# An antibody against ribonuclease VapC

This site on ribonuclease VapC posed a problem of mixed chemistry. Nonpolar helical surface lay beside charged side chains and a polar loop, so a binder had to cover the former without stripping water from polar groups that it could not pair.

Target: MILADTSIWIDHFRVTNLAVVRAIRERTLVIHPYVIGELALGSLKSRDQTIARLSRFHHLPKVPHDDILKMIETLSLYGRGLGYVDVHLLASCIATANCKLLTRDRRLRETAEQLGIAV

Starting antibody Fv: VH: QVQLVQSGAEVKKPGASVKVSCRASGYTLPFYGISWVRQAPGQGLEWMGWIENFAPFKDYSQKLQGRVTMTTDTSTNTVYMELRTLQSDDTAVYYCARQNRGKSPDGGDSSLDVWGQGTTVTVSS VL: DVVMTQSPLSLPVTLGQPASISCRSSQSLSLSDGNTYLNWFQQGPGQSPRRLIYKASNRDSGVPDRFSGSGSGTDFTLKISRVEAEDVGVYYCMQSLQYPFTFGGGTKVEIK

The structures, like every gain, loss and tie described here, were computed rather than measured. H: and L: mark the antibody's heavy and light chains, each numbered sequentially; target residues have no prefix. Each variant was made from, and compared with, the incumbent, the best design up to that point.

## The helical face and its rim

The first variant combined H:Glu52Leu in CDR-H2 with H:Lys103Ile in CDR-H3. The glutamate had packed against Ile94, and the lysine had grazed Glu113. Computed binding went up, and both edits were kept. H:Leu52 only brushed Ile94 and H:Ile103 found no steady partner, but H:Arg101 gained hydrogen bonds to the backbone of Cys93 and Thr96. Removing charge near a nonpolar surface may have helped that arginine settle.

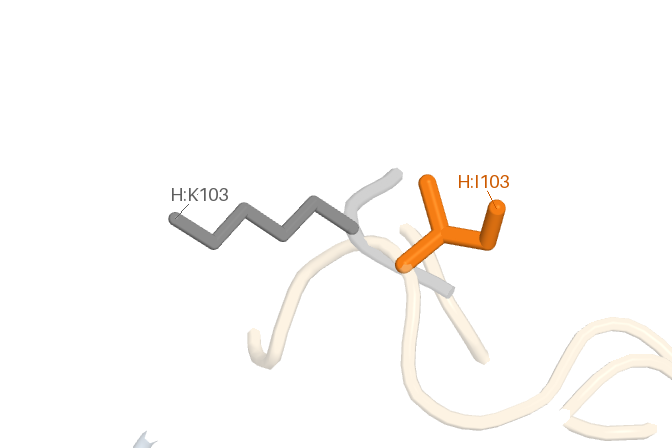
H:Lys103Ile, with no target residue near enough to draw; close-ups show old side chains in gray, new ones in orange and target residues in blue. Throughout, dashed lines are the polar contacts of just the one model drawn; a bond that most other predictions lack is treated as absent in the text.

Next came H:Leu52Glu, H:Arg101Asn and L:Tyr37Phe. The leucine had skimmed Ile94, the arginine had bonded to the backbone of Cys93, Ile94 and Thr96, and the tyrosine had rested on Asn98. The predicted effect was strongly negative, and no reliable pose emerged. Asparagine was perhaps too short to reach that backbone, although the variant also reversed an earlier edit.

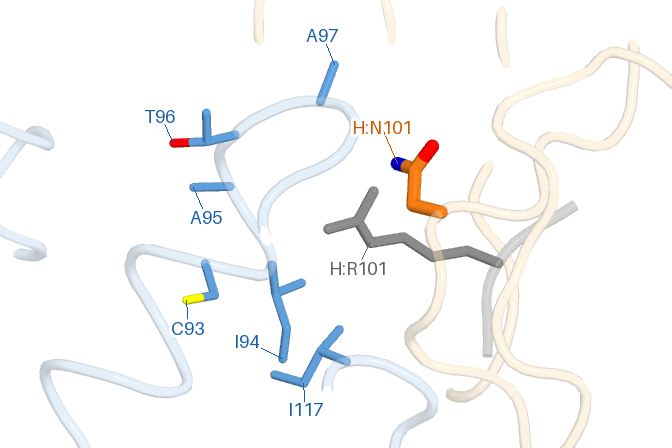
H:Arg101Asn beside target residues Cys93 to Ala97.

H:Pro56Lys and L:Leu97His replaced a proline lying against Asp67 and Lys70 and a leucine whose backbone bonded to Asn98. Computed binding fell steeply. The complex could not be placed with confidence, so crowding by the long lysine was only one possible cause.

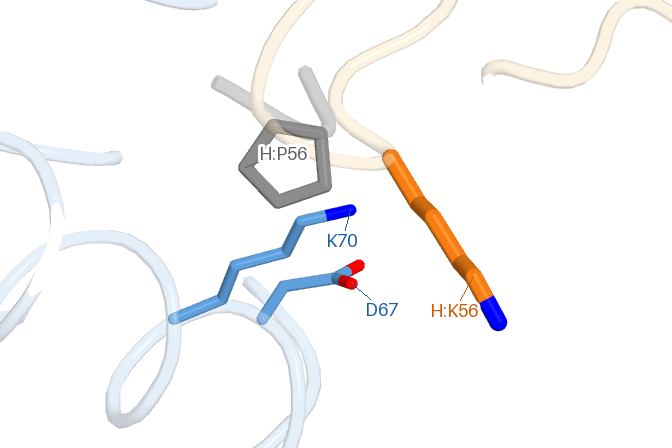
H:Pro56Lys with Asp67 and Lys70.

The same proline was edited in a variant carrying H:Phe54Lys, H:Pro56Tyr and L:Tyr99Ile. H:Phe54 had lightly touched Thr74, while L:Tyr99 in CDR-L3 had covered Thr96 and Ala97. Here too the predicted effect was very negative, with no dependable pose. Bulk at H:56, charge at H:54 or loss of the tyrosine ring could each have contributed.

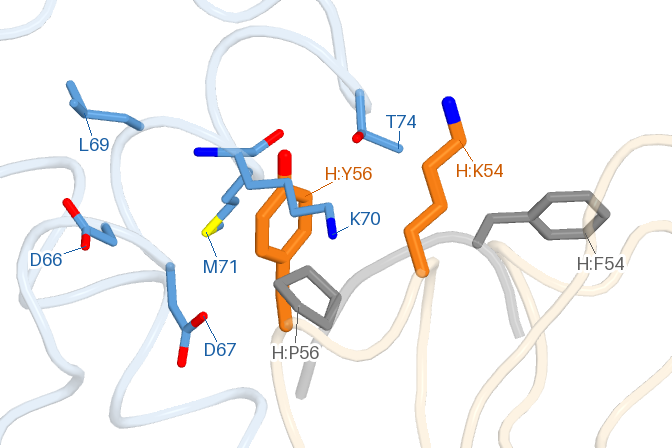
H:Pro56Tyr and H:Phe54Lys near Asp67, Lys70, Met71 and Thr74.

In the light chain, L:Ser32Asp removed a serine hydrogen-bonded to Glu26, and L:Phe101Leu a ring at the edge of Ala97. Computed binding went down and the pose became uncertain. Repulsion between the aspartate and Glu26 was a plausible reason, though that edit was not tested alone.

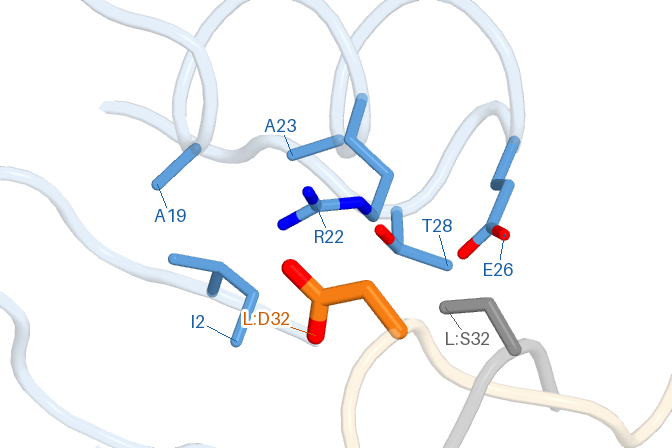
L:Ser32Asp near Arg22 and Glu26.

H:Pro56Val revisited the proline on Asp67 and Lys70, while H:Gly102Tyr changed a glycine just touching Gly116. The predicted effect was neutral, and the incumbent stayed. Valine packed against Lys70 and Met71, and H:Phe54 against Thr74. The new tyrosine met Leu115 as H:Phe31 left it, suggesting that contacts had largely been traded.

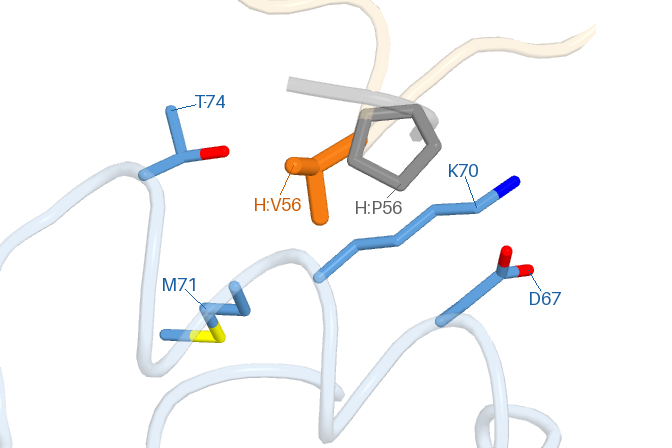
H:Pro56Val among Asp67, Lys70, Met71 and Thr74.

## The loop around Asn98

H:Ser110Asn, L:Tyr37Met and L:Leu97Tyr were introduced together. The serine had lacked a steady contact, L:Tyr37 had packed on Asn98, and L:Leu97 had bonded to it through the backbone. The predicted effect was positive, so all three were carried forward.

H:Asn110 now hydrogen-bonded to Asn98, both edited light-chain positions kept their contacts, and L:Leu31 joined the packing. An amide both donates and accepts hydrogen bonds, making it a natural partner for asparagine. Fuller enclosure of Asn98 may have outweighed the loss of L:Ser32's contacts with Glu26 and H:Arg101's bond to Cys93.

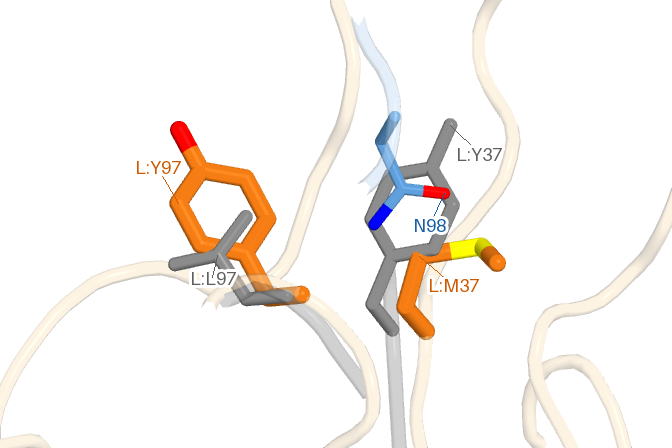
L:Leu97Tyr and L:Tyr37Met around Asn98.

The single edit H:Arg101Lys replaced an arginine that by then bonded only to the backbone of Ile94. Up went computed binding, and the lysine entered the incumbent. It packed on Ile94 and bonded to the backbone of Ile94, Thr96 and Ala97. H:Asn110 also reached the Ala97 backbone and H:Phe57 gained Ala95, while H:Pro56 left Lys70.

The end of a helix exposes carbonyl oxygens that lack their usual partners. Lysine's compact ammonium group probably fitted among those here better than arginine's broad, flat guanidinium.

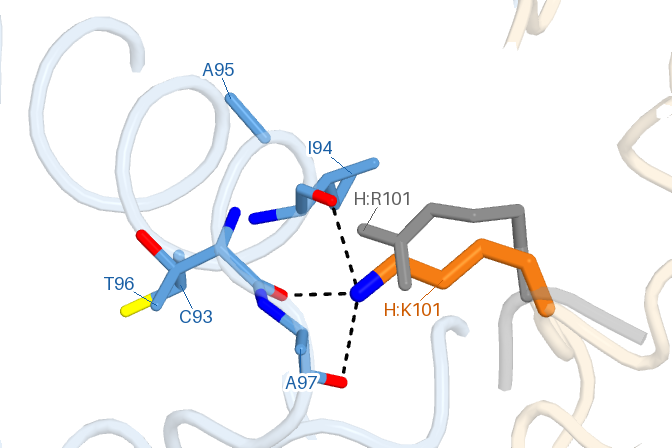
H:Arg101Lys beside target residues Cys93 to Ala97.

## The nonpolar patch and neighbouring backbone

H:Phe57Asp, H:Ser104Glu and H:Gly107Asp added three acidic groups. The phenylalanine had packed against Met71, Ala91, Ile94 and Ala95. The serine had shared a backbone hydrogen bond with Gly116, which the glycine grazed. Computed binding dropped sharply.

The pose shifted, leaving H:Asp57 barely in reach of Pro64, H:Glu104 brushing Gln114 and H:Asp107 without a steady partner. New CDR-H2 contacts with Lys70 and Met71 did not compensate. The likeliest cause was the exchange of a ring on nonpolar surface for a carboxylate, which is costly to bury.

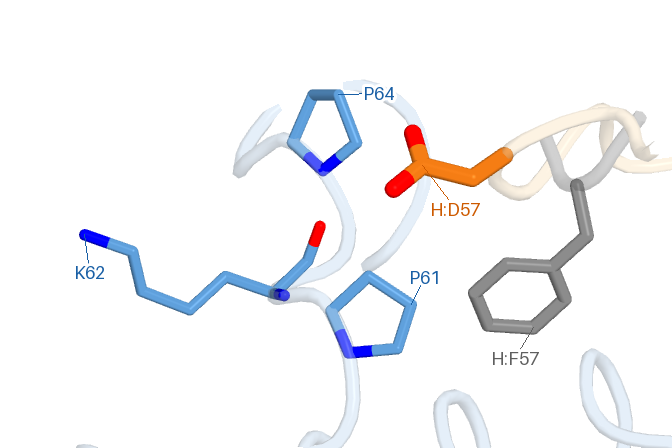
H:Phe57Asp with Pro61, Lys62 and Pro64, the old binder laid onto the new pose.

H:Phe54Tyr, L:Tyr97Leu and L:Tyr99Trp altered three rings. The first had packed on Thr74 and Leu75, the second residue had bonded through its backbone to Asn98, and the third had covered Thr96 and Ala97. The predicted effect was negative. H:Tyr54 retained only Leu75, and L:Leu97 kept the backbone bond. The tryptophan stayed on Ala97 and bonded to the Ala95 backbone, but lost Thr96. Reduced packing may have cost more than the new bond supplied.

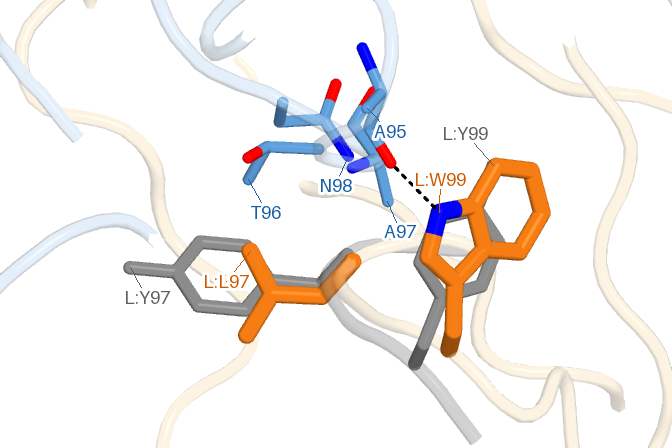
L:Tyr99Trp and L:Tyr97Leu along target residues Ala95 to Asn98.

H:Lys101Trp, made alone, changed the residue bonded to the backbone of Ile94, Thr96 and Ala97. Computed binding went down by a large margin. Tryptophan still packed on Ile94 but made none of those bonds, and the bonds from H:Ser104 to Gly116 and H:Asn110 to Ala97 also vanished. Nonpolar bulk apparently could not replace a charged donor here.

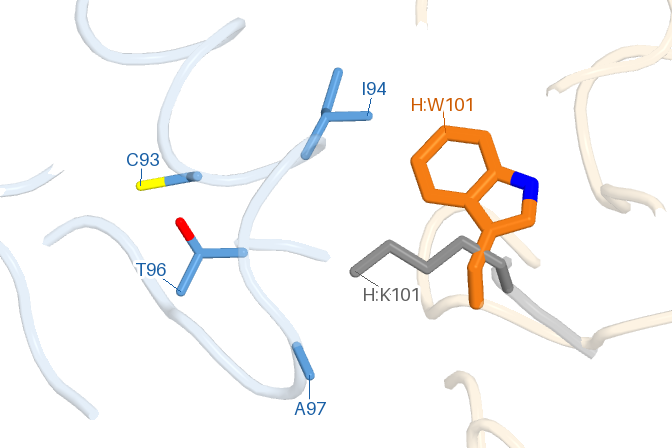
H:Lys101Trp with Cys93, Ile94, Thr96 and Ala97.

H:Ile103Val shortened a side chain loosely touching Leu75, Gln114 and Leu115, and L:Tyr97Arg changed a residue whose backbone bonded to Asn98. A large negative effect was predicted. Valine skimmed Gln114 and Gly116, and arginine preserved the backbone bond. Elsewhere, H:Phe57 lost Ala95, H:Lys101 lost Ala97 and H:Ser104 lost Gly116. This suggested a general loosening, but the contacts did not reveal which edit caused it.

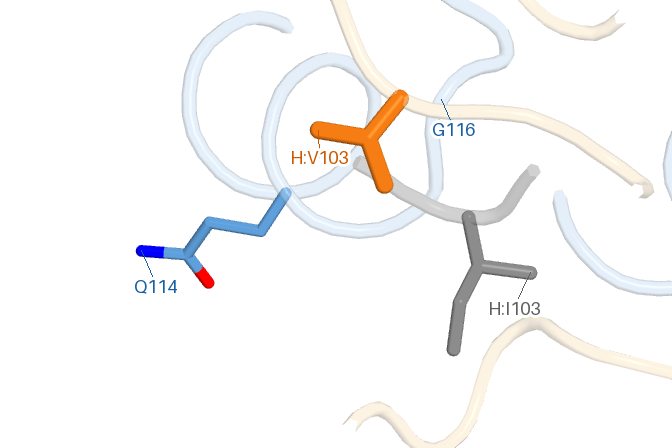
H:Ile103Val near Gln114 and Gly116, the old binder laid onto the new pose.

## CDR-H3 and the flanking loops

H:Gly107Asn accompanied L:Tyr99Ile. The glycine had sat at the fringe of Gly116, and the tyrosine on Thr96 and Ala97. Computed binding declined heavily, leaving no trustworthy pose. The loop may have needed glycine's conformational freedom, or the target surface may have needed the tyrosine's flat ring.

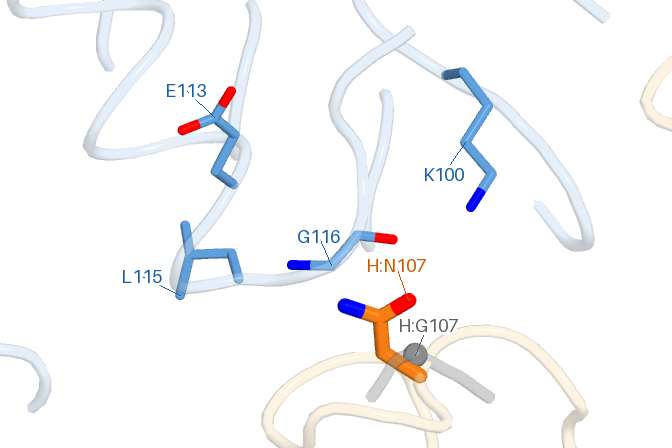
H:Gly107Asn near Lys100, Glu113, Leu115 and Gly116.

Three tyrosines came in through H:Phe54Tyr, H:Pro105Tyr and L:Ser96Tyr. The old residues had, respectively, packed on Thr74 and Leu75, packed on Gln114, and made a backbone bond to Asn98. The predicted effect proved negative. The Asn98 bond survived, but both heavy-chain tyrosines barely met their partners, and H:Phe57, H:Lys101 and H:Ser104 each lost a contact. The larger side chains perhaps prevented a close approach.

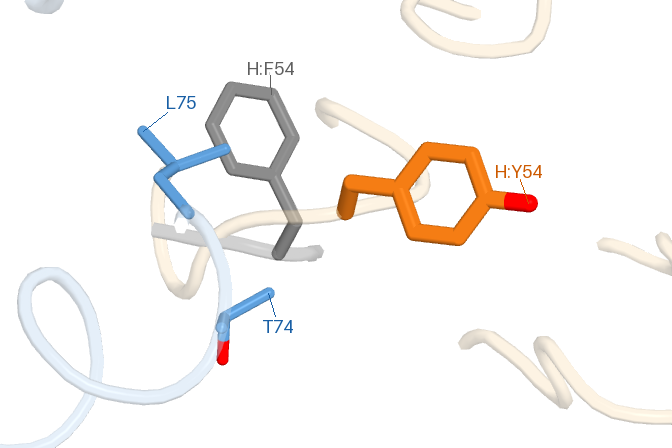
H:Phe54Tyr beside Thr74 and Leu75.

H:Phe54Leu edited the same ring on Thr74 and Leu75, and H:Asp106Pro replaced an aspartate with no steady contact. Computed binding rose, and this variant became the incumbent. H:Leu54 packed on Leu75 and bonded through its backbone to Thr74, while the proline grazed Lys100 and Gly116. H:Pro56 lost Asp67, and H:Ser104 its bond to Gly116. The smaller leucine may have let the backbone approach, and proline may have stiffened CDR-H3; their contributions were not separated.

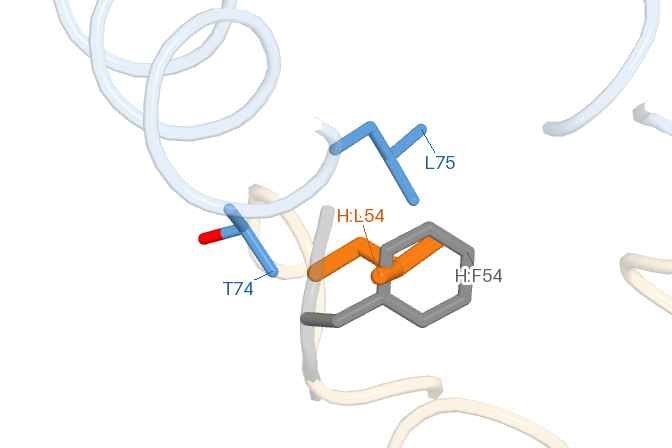
H:Phe54Leu beside Thr74 and Leu75.

H:Lys101Leu, H:Ser104His and L:Tyr99Gln removed the lysine bonded to Ile94, Thr96 and Ala97, a serine skimming Gln114 to Gly116, and the ring over Thr96 and Ala97. The predicted effect was severely negative, and no credible pose was found. Leucine's side chain cannot donate hydrogen bonds, which probably mattered, though the other edits may have added to the loss.

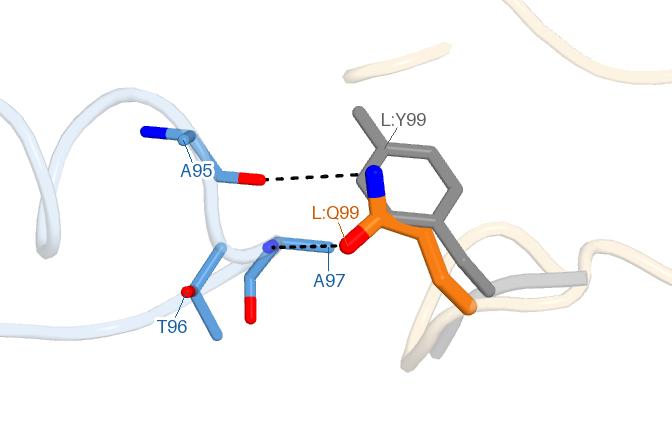
L:Tyr99Gln with Ala95, Thr96 and Ala97.

## The interface as a whole

The best design carried H:Glu52Leu, H:Phe54Leu, H:Arg101Lys, H:Lys103Ile, H:Asp106Pro, H:Ser110Asn, L:Tyr37Met and L:Leu97Tyr. Its computed binding was far above that of the starting antibody, although the modelled interface was only moderately confident.

Final design: VH: QVQLVQSGAEVKKPGASVKVSCRASGYTLPFYGISWVRQAPGQGLEWMGWILNLAPFKDYSQKLQGRVTMTTDTSTNTVYMELRTLQSDDTAVYYCARQNKGISPPGGDNSLDVWGQGTTVTVSS VL: DVVMTQSPLSLPVTLGQPASISCRSSQSLSLSDGNTMLNWFQQGPGQSPRRLIYKASNRDSGVPDRFSGSGSGTDFTLKISRVEAEDVGVYYCMQSYQYPFTFGGGTKVEIK

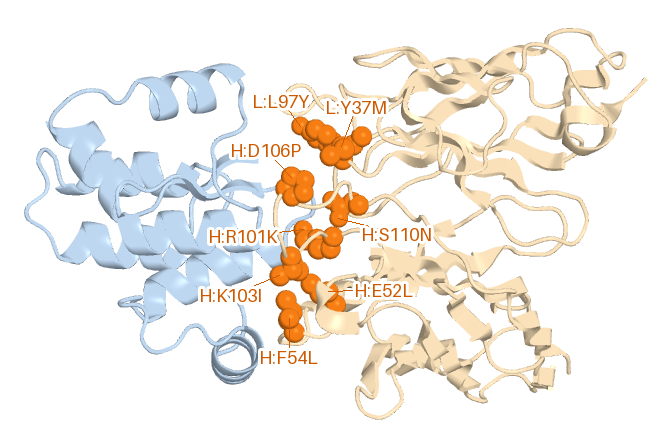
The final complex, with the target in pale blue, the binder in pale orange and side chains that differ from the start as orange spheres.

The clearest evidence, from single edits, concerned H:101. There the predictions favored lysine, donating hydrogen bonds to the backbone of Ile94, Thr96 and Ala97.

The other preferences rested on combined edits. The predictions favored an aromatic ring at H:57 on the patch formed by Val63, Met71, Ala91, Ile94 and Ala95, with leucine at H:54 against Leu75 and isoleucine at H:103 against Ile94. They also favored tyrosine at L:99 over Thr96 and Ala97, and an Asn98 held by an amide at H:110 and the backbone of L:96 and L:97, the latter a tyrosine.

By the same predictions, a designer should avoid uncharged side chains at H:101, acid on the nonpolar patch or beside Glu26, and large residues at H:56. Replacing H:Gly107 or L:Tyr99 was also risky, since every variant that did so had lower computed binding.